Reading an antibody interface with a YdbS-like PH domain protein

The starting design is an antibody Fv that sits mainly across two loops of its target, a YdbS-like PH domain-containing protein from Bacteroidota.

Target: MKKYTASRLSEGNRIFPCEILMDDLAVTLKLPGFLNGKETTIPMNRISSVDIETPLVGYSTIIIETTGEGAIIAHGFTKAEVSEMKTTLLSKILKS

Starting design: VH: EVQLQQSGPELVKPGASVKISCKASGYTSDDNYFNWMKQSPEKSLEWIGEIDPEDGETTDNQKFKAKATLTVDKSSSTAYMQLKSLTSEDSAVYYCARDGFLYWGQGTSVTVSS VL: DIVLTQSPASLAVSLGQRATISCRASESLANPNYDNLQWYQQKPGQPPKVLIYAATRLLSGVPARFSGSGSGTDFSLNIHPVEEDDIAMYFCQQYFKLPFTFGGGTKLEIK

Structure prediction before any mutation:
């Protein structure tokens, strides 16, 4: 399992930084809250595309689309982190 | 459960300095910054800055950078804010808070008398 | 800095009626996942207490008569039905980016 935590320095992540978790079966977006959070999970076989946005300055975004309704859009990662996430997801999709 | 206990009220003269303490108890998380706020009777709350209790790194509101110095004692779980060169405009209640502002100290009244 | 403008500054509401407090941000508080806005209640001599986070999410233990709505730049706190225990100051606060900023506050009274 791989885990990525958004930088607290990025916009919108100072108090509740989002997390991306990946295992062989799915990718999960975790949104922390005070007592409980929200999770969005996309099975690997339901992912239609994985995109990244890497501006010259500032934090990067990963965008994971499904074949149905729903998406994961997560901001606040380094360029290296989103590149690694994309490579890892594409590898796991090929194995599913 | 976290409790934040602040030091008591301060009555001081213009030009003096004060040091306010905020002691955390019942808390074990390493990722929770101490935040400091100022509240005047006729003004909104203002964020002064935050300090990471693990390494003492601060992020300050530029408005308060010359006024306030934040420090922390990790071994006692106590954060400090020193206010210097006090004027009547610094008279306020000062709060510390943690965990995304979920837990607040009881406040410390600072009165600067001319 | 993000400016939060609350209105009204003061309001008086009869018991059992609805109170609505507005908070407008000078720029969007939204990231892809939620709006970075909290609502607070503050009673005299007490620190502020969180009622709502992420603009719309009620903190556990806060009565269901409190609700938050809005997105982007325009937000509202609703109290319905208003009870005597609700006499307090109410603040909005953004945590989208530093420096964190607060609204000017709204005093709620029972008439």
């Amino acid at each position: 399992m791989k885990k990525y935590t958004a930088s607290r320095l990025s916009e919108g992540n100072r108090i509740f930084p989002c997390e991306i978790l990946m295992d062989d079966l799915a990718v999960t977006l975790k949104l922390p809250g005070f007592l409980n959070g929200k999770e969005t999970t996309i099975p690997m076989n339901r992912i239609s595309s994985v995109d990244i946005e890497t501006p010259l300055v500032g934090y990067s975004t990963i965008i994971i689309e499904t074949t149905g309704e729903g998406a994961i859009i997560a901001h606040g990662f380094t360029k290296a982190e989103v590149s690694e996430m994309k490579t890892t997801l594409l590898s796991k999709i090929l194995k599913s | 459960e976290v409790q934040l206990q602040q030091s008591g009220p301060e009555l001081v003269k213009p030009g003096a300095s004060v040091k306010i303490s905020c002691k955390a108890s019942g808390y074990t998380s390493d990722d929770n910054y101490f935040n400091w706020m100022k509240q005047s009777p006729e003004k909104s709350l203002e964020w002064i800055g935050e300090i990471d209790p693990e390494d003492g790194e601060t992020t300050d509101n530029q408005k308060f950078k010359a006024k306030a110095t934040l420090t922390v004692d990790k071994s006692s779980s106590t954060a400090y804010m020193q206010l210097k060169s006090l004027t009547s405009e610094d008279s306020a209640v000062y709060y510390c808070a943690r965990d995304g502002f979920l837990y607040w100290g009881q406040g410390t009244s600072v009165t600067v008398s001319s | 800095d993000i400016v939060l403008t609350q209105s009204p500054a003061s309001l008086a509401v009869s018991l059992g009626q609805r109170a609505t407090i507005s908070c407008r941000a000078s720029e969007s508080l939204a990231n892809p996942n939620y709006d970075n806005l909290q609502w607070y209640q503050q009673k005299p001599g007490q620190p502020p207490k969180v009622l709502i986070y992420a603009a719309t999410r009620l903190l556990s233990g806060v009565p269901a008569r409190f609700s938050g709505s809005g997105s982007g730049t325009d937000f509202s706190l609703n109290i319905h039905p208003v009870e005597e225990d609700d006499i307090a100051m109410y603040f909005c606060q953004q945590y989208f980016k530093l420096p964190f900023t607060f609204g000017g506050g709204t005093k709620l009274e029972i008439k």

Numbering runs sequentially along each chain, rather than following an antibody scheme. Binder residues are marked VH or VL, and unmarked residues belong to the target. All structures and effects on binding here are computed, resting on a structure prediction model's assessment of the interface, and none is measured.

On the first loop, VH Glu50 forms a salt bridge with Arg14, VH Phe101 meets Ile15, and VL CDR3 lies along Glu11 to Phe16. On the second, Phe34 rests among VH Leu102, VL Gln38, VL Tyr53 and VL Leu59. VL CDR1 reaches the strand residues Leu31, Ile73 and His75. Each design is compared with the template, the best design so far.

What happens with VH D31W, VL P32W and VL K97H? VH Asp31 grazes Arg8, VL Pro32 rests against Ile73 and His75, and VL Lys97 brushes Glu11.

Prediction: The design ranks worse, with no reliable pose from which to read contacts. Tryptophan may be too bulky for the proline's place against the strands, though any of the substitutions could be responsible.

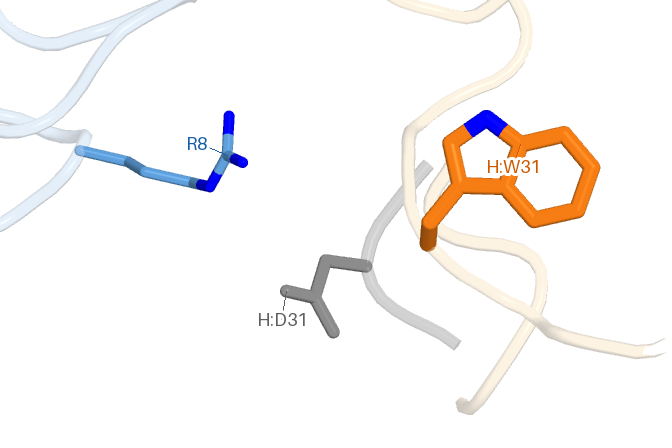
VH D31W is overlaid on the template's pose near Arg8, with the old side chain gray, the new one orange and target residues blue. Only one of the repeated predictions is pictured each time, with dashes for its possible hydrogen bonds; the discussion ignores those that don't recur across predictions.

How do VL R57N and VL F96Y compare? VL Arg57 just reaches Lys38, while VL Phe96 lies against Glu11 and Gly12, making a backbone hydrogen bond with the latter.

Prediction: The modelled interface is about as good as before, and the template stays. VL Tyr96 keeps those contacts and adds a hydrogen bond to Glu11, while VL Asn57 has no lasting contact. The extra bond seems to be worth little, or is offset.

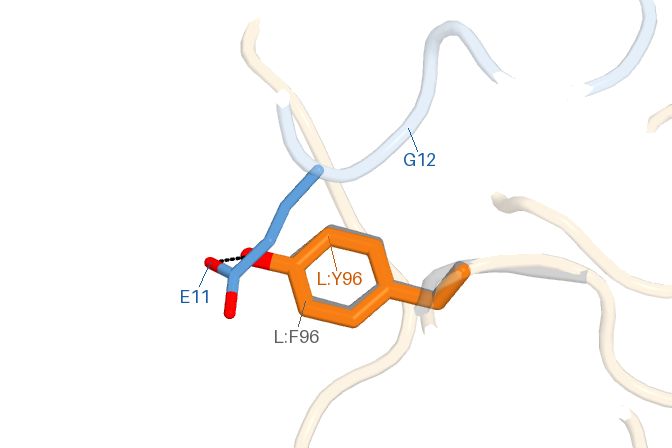
VL F96Y is shown with Glu11 and Gly12.

What follows from VH D31Q, VL P32S and VL N33I? VH Asp31 skims Arg8, VL Pro32 meets Ile73 and His75, and VL Asn33 leans on Leu31.

Prediction: This is a much poorer predicted binder, and its placement is uncertain. Both replacements of VL Pro32 accompany losses, suggesting that its rigid ring helps shape the loop, although VH Asp31 also changes both times.

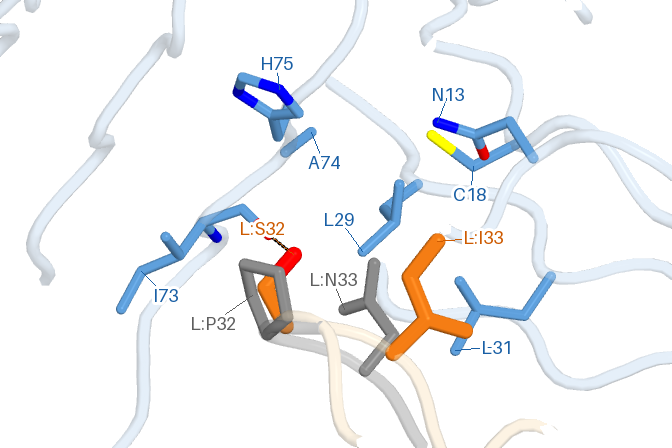
VL N33I and VL P32S appear beside target residues including Leu31, Ile73 and His75.

Where do VH Y33D, VL Y34I and VL L98W lead? VH Tyr33 lightly contacts Arg8 and Arg14. VL Tyr34 rests on Phe16 and hydrogen-bonds to its backbone, and VL Leu98 lies against Arg14.

Prediction: The modelled interface deteriorates, leaving no dependable pose. Isoleucine cannot make the tyrosine's side-chain hydrogen bond, and tryptophan may crowd Arg14, but the causes cannot be separated.

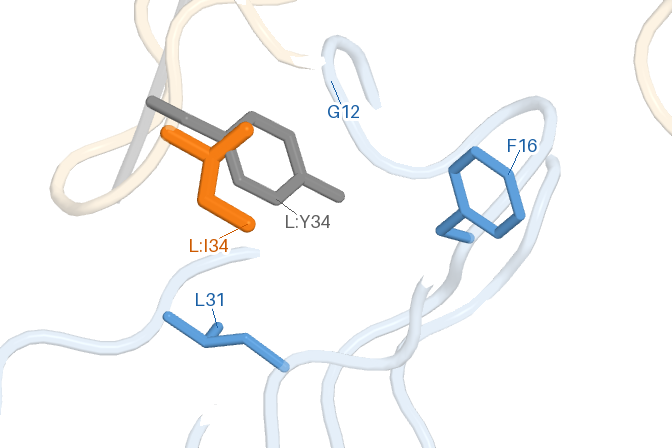
VL Y34I is drawn with Gly12, Phe16 and Leu31.

What is the effect of VH G100E, VL Q38M and VL F96S? VH Gly100 sits at the edge of Ile15 and Phe34, VL Gln38 contacts Phe34, and VL Phe96 covers Glu11 and Gly12.

Prediction: The result is a large predicted loss, and the model cannot settle on a pose. Plausibly, glutamate puts a charge beside hydrophobic residues while serine removes the ring's packing.

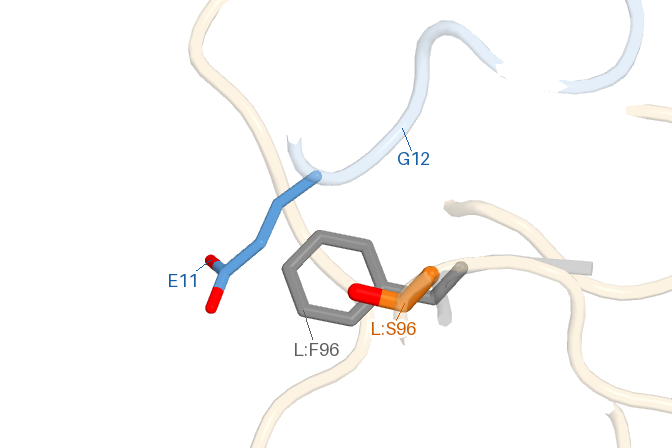
VL F96S is shown next to Glu11 and Gly12.

How does the design fare with VL Y34R, VL R57E and VL F96Y? VL Tyr34 engages Phe16, VL Arg57 grazes Lys38, and VL Phe96 sits against Glu11 and Gly12.

Prediction: The modelled interface improves greatly, and this design becomes the template. VL Arg34 lies along Leu31 and hydrogen-bonds to the backbone of Leu31 and Pro32. VL Glu57 forms a salt bridge with Lys38, replacing a like-charge pairing, and VL Tyr96 bonds to Glu11. Since VL F96Y appeared earlier without a gain, the other two substitutions are the likelier contributors.

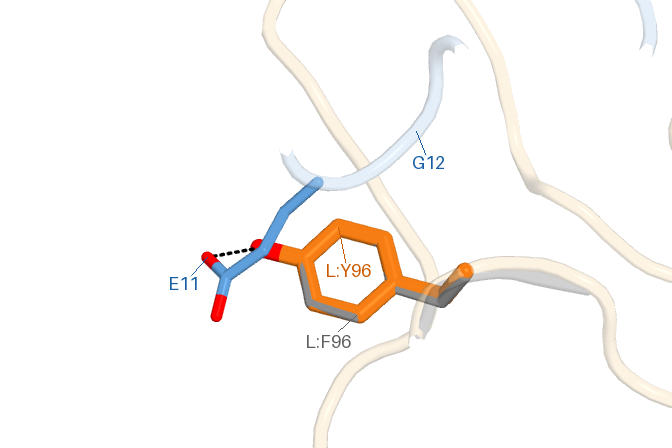
VL F96Y is drawn alongside Glu11 and Gly12.

What do VL N36A and VL Y95H do? VL Asn36 presses against Gly12, and VL Tyr95 against Ile15 and Phe16.

Prediction: The design ranks about level and is not kept. VL His95 preserves both contacts, so a smaller ring apparently suffices, while VL Ala36 only skims Gly12. VL Asn31 shifts its hydrogen bond from the backbone of Gly12 to that of Glu11, and VL Tyr96 loses its bond to Glu11.

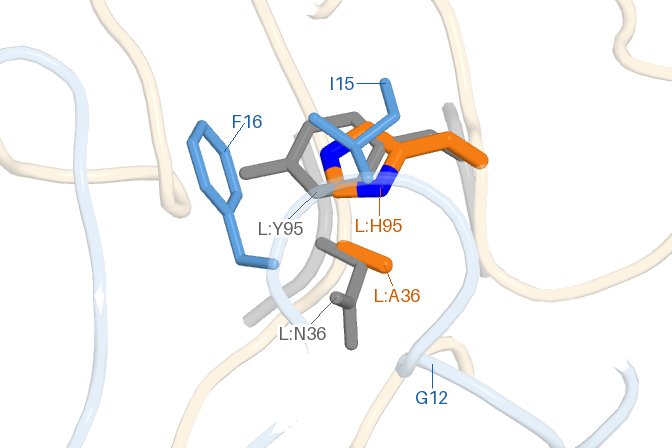
VL Y95H and VL N36A are shown with Gly12, Ile15 and Phe16.

What comes of VL Y96G, VL L98F and VL F100W? VL Tyr96 covers Glu11 and Gly12 and bonds to both. VL Leu98 now only brushes Arg14, which VL Phe100 contacts more fully.

Prediction: Together they are predicted to destabilize the complex. Both new rings and VH Tyr33 meet Arg14, but VL Gly96 retains only the backbone bond to Gly12. Added packing around Arg14 apparently cannot make up for the missing tyrosine ring.

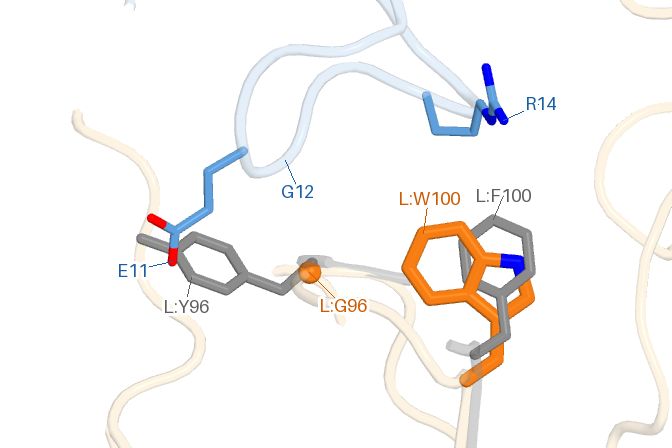
VL Y96G and VL F100W appear with Glu11, Gly12 and Arg14.

How does the interface respond to VL Y53R and VL L98I? The framework residue VL Tyr53 lies against Phe16, Gly33 and Phe34 and bonds to the backbone of Asn36. VL Leu98 grazes Arg14.

Prediction: It ranks far worse. VL Arg53 still meets Phe16 and Gly33 but gives up Phe34 and Asn36, and VH Leu102 and VL Gln38 also lose Phe34. VL Ile98 and VH Thr59 gain contact with Arg14, so the likely problem is the disrupted pocket around Phe34.

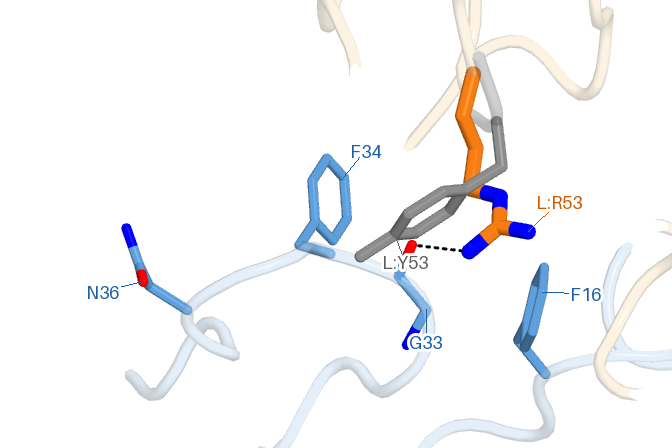
VL Y53R is drawn with Phe16, Gly33, Phe34 and Asn36.

What about VH Y33Q, VH T59E and VL F100W? Both VH residues are at the fringe of Arg14, and VL Phe100 rests against it.

Prediction: The computed ranking is essentially unchanged, so the template stands. VL Trp100 keeps the Arg14 contact, while VH Gln33 and VH Glu59 remain peripheral, with no new salt bridge. VL Tyr96 loses its Glu11 hydrogen bond and its packing against Gly12. The rim around Arg14 seems tolerant.

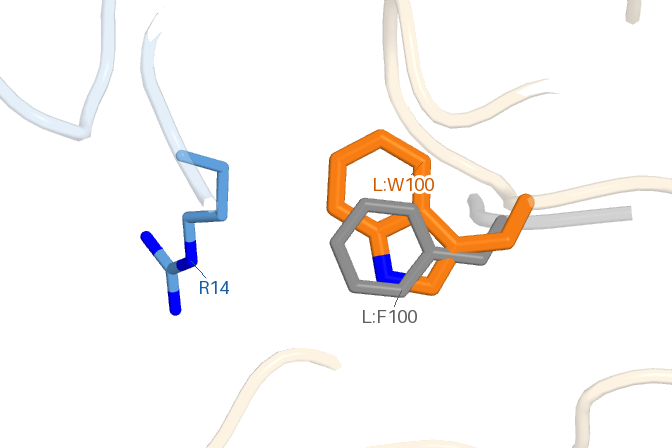
VL F100W is shown beside Arg14.

What results from VH D31Y, VL Y95R and VL F100Y? VH Asp31 brushes Arg8, VL Tyr95 contacts Ile15 and Phe16, and VL Phe100 meets Arg14.

Prediction: The modelled interface deteriorates sharply, and no trustworthy pose emerges. One possible cause is the charge of VL Arg95 beside a hydrophobic patch that accepts either tyrosine or histidine.

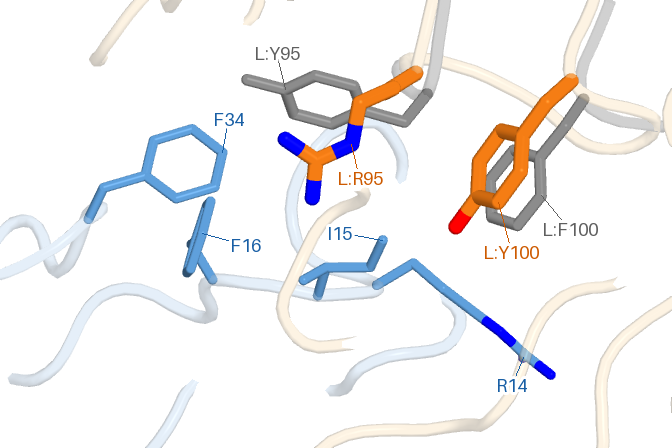
VL Y95R and VL F100Y appear with Arg14, Ile15, Phe16 and Phe34.

How do VL E57R, VL L59N and VL Y96F perform? VL Glu57 pairs with Lys38, VL Leu59 lies against Phe34, and VL Tyr96 hydrogen-bonds to Glu11.

Prediction: This is a poorer predicted binder. VL Arg57 touches Lys38 without a salt bridge, VL Asn59 only grazes Phe34, and VL Phe96 keeps its packing but lacks the hydroxyl. VL Arg34 gains contact with Phe16 as VL Tyr53 loses it. The charge reversal beside Lys38 is a reasonable suspect.

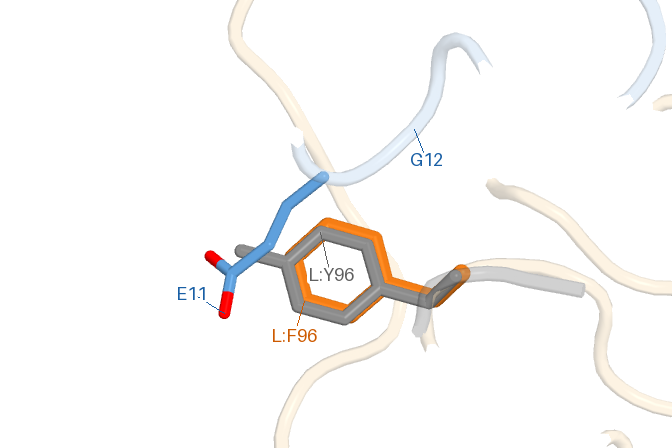
VL Y96F is drawn with Glu11 and Gly12.

What changes with VH E50W, VH G100K and VL K97H? VH Glu50 forms a salt bridge with Arg14, VH Gly100 skims Ile15 and Phe34, and VL Lys97 brushes Glu11.

Prediction: The outcome is a predicted loss, despite new contacts. VH Trp50 meets Ile15, VH Lys100 reaches Ile15, Phe16 and Phe34, and VL His97 bonds to Glu11. However, the salt bridge disappears and VL Gln38 loses Phe34. Trading a charge pair for bulk, with a lysine among hydrophobic residues, probably costs more than it returns.

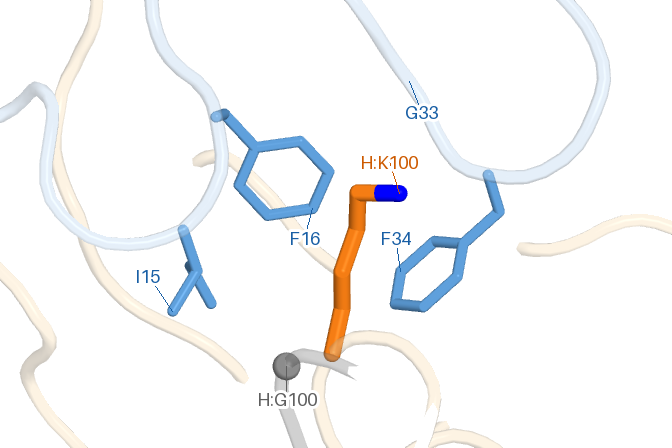
VH G100K is shown with Ile15, Phe16, Gly33 and Phe34.

Where does the design stand with VH P53A, VL L59N and VL Y95H? VH Pro53 has no consistent target contact, VL Leu59 meets Phe34, and VL Tyr95 rests against Ile15 and Phe16.

Prediction: It ranks better and becomes the template. VH Ala53 stays off the target, VL Asn59 only skims Phe34, and VL His95 keeps both contacts. Elsewhere, Arg8 gains a salt bridge with VH Glu50, plus packing and a hydrogen bond with VH Tyr33. Removing the proline may let VH CDR2 adjust, but no design tests that alone.

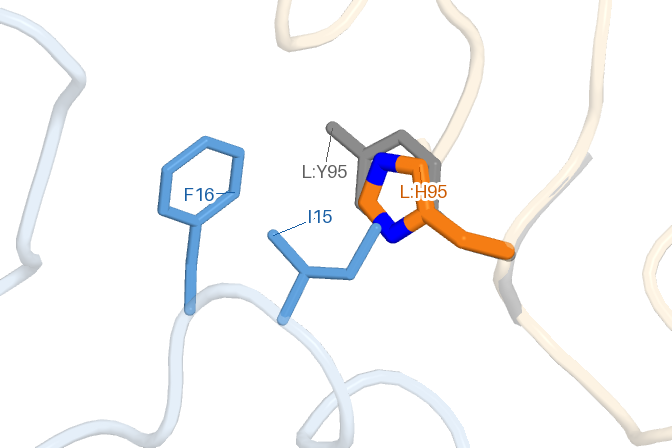
VL Y95H appears beside Ile15 and Phe16.

What do VL E57D and VL S60E bring? VL Glu57 pairs with Lys38, and VL Ser60 lightly touches Leu35.

Prediction: There is no appreciable predicted change, and neither is kept. VL Asp57 maintains the salt bridge, suggesting that charge matters more here than length. VL Glu60 settles against Leu35 with no evident benefit.

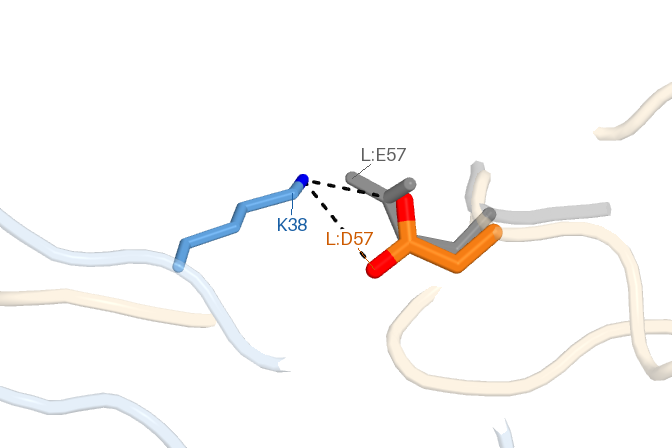
VL E57D is drawn with Lys38.

How does the complex take VL N36A and VL F100L? VL Asn36 lies against Gly12, and VL Phe100 against Arg14.

Prediction: The pair is predicted to stabilize the complex, giving a new template. Both smaller side chains make only glancing contact. VL Leu98 closes on Arg14 and VL Asn31 moves its bond to the Glu11 backbone, while VH Tyr33 loses its Arg8 hydrogen bond and VL His95 leaves Phe16. Less bulk may let the target loop settle, but the contacts do not clearly explain the gain.

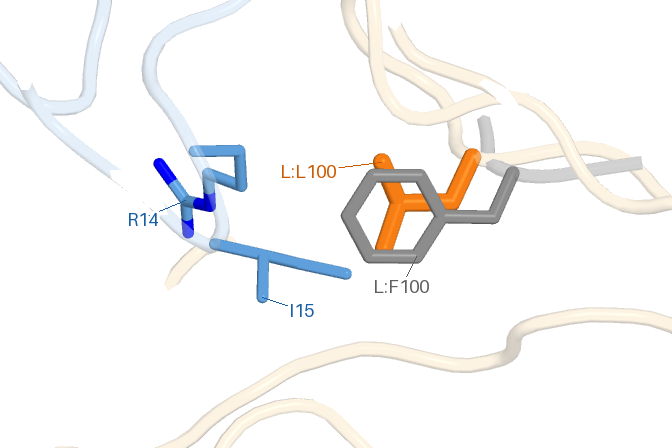
VL F100L is shown with Arg14 and Ile15.

What happens with VL N33Y, VL A36M and VL Y96E? VL Asn33 rests on Leu31 and bonds to the Ile73 backbone, VL Ala36 grazes Gly12, and VL Tyr96 lies against Glu11.

Prediction: The design is a far poorer predicted binder. VL Tyr33 spreads over Cys18, Leu31 and Ala74 and bonds to the His75 backbone, while VL Pro32 loses His75. VL Met36 presses on Gly12. VL Glu96 brings a negative charge close to Glu11, and that repulsion may contribute even though VL Lys97 now pairs with Glu11.

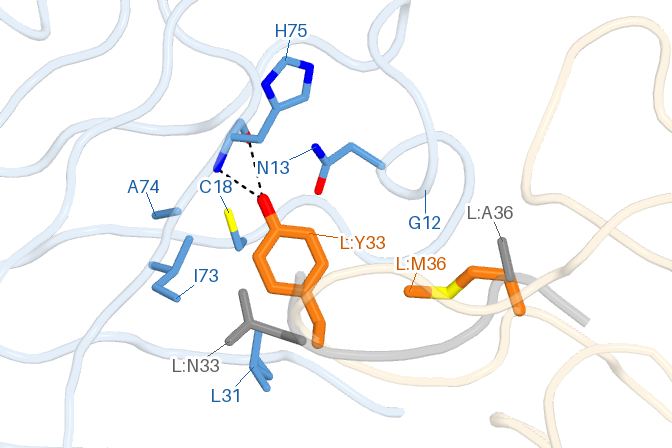
VL N33Y and VL A36M appear with target residues including Gly12, Cys18, Leu31, Ala74 and His75.

The best design overall carries VH P53A with VL Y34R, N36A, R57E, L59N, Y95H, F96Y and F100L. It ranks far better than the start, and its interface is predicted with confidence.

Final design: VH: EVQLQQSGPELVKPGASVKISCKASGYTSDDNYFNWMKQSPEKSLEWIGEIDAEDGETTDNQKFKAKATLTVDKSSSTAYMQLKSLTSEDSAVYYCARDGFLYWGQGTSVTVSS VL: DIVLTQSPASLAVSLGQRATISCRASESLANPNRDALQWYQQKPGQPPKVLIYAATELNSGVPARFSGSGSGTDFSLNIHPVEEDDIAMYFCQQHYKLPLTFGGGTKLEIK

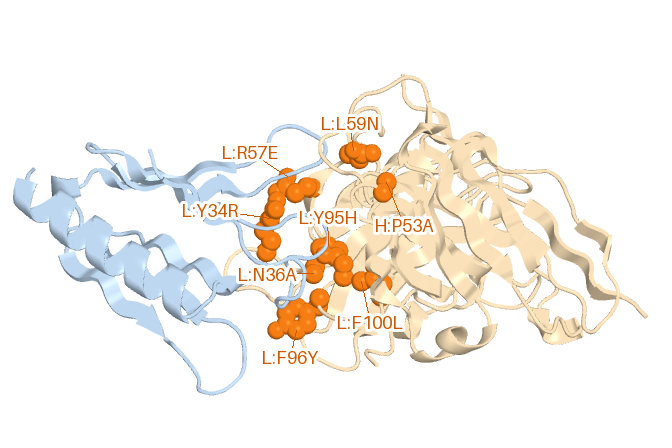
The whole final complex shows the target in pale blue and the binder in pale orange, with orange spheres marking side chains that differ from the start.

What does this target want from a binder? With the caution that every substitution was tested alongside others, the predictions favor acidic partners for its basic residues: VH Glu50 for Arg8 and Arg14, and glutamate or aspartate at VL 57 for Lys38. They favor enclosing Phe34 with VL Tyr53, VL Gln38, VL Val50 and VH Leu102, and meeting Ile15 with VH Phe101 and histidine or tyrosine at VL 95. An aromatic ring at VL 96 suits Glu11, while VL Pro32, VL Asn33 and VL Arg34 fit the strand surface around Leu31, Ile73 and His75. Modest side chains serve at VL 36 and VL 100.

The predictions disfavor a negative charge facing Glu11, a positive one facing Lys38, and long charged side chains at VH 100, VL 53 or VL 95 near the hydrophobic patch. They also argue against bulk that adds contacts at the expense of a salt bridge or the Phe34 pocket.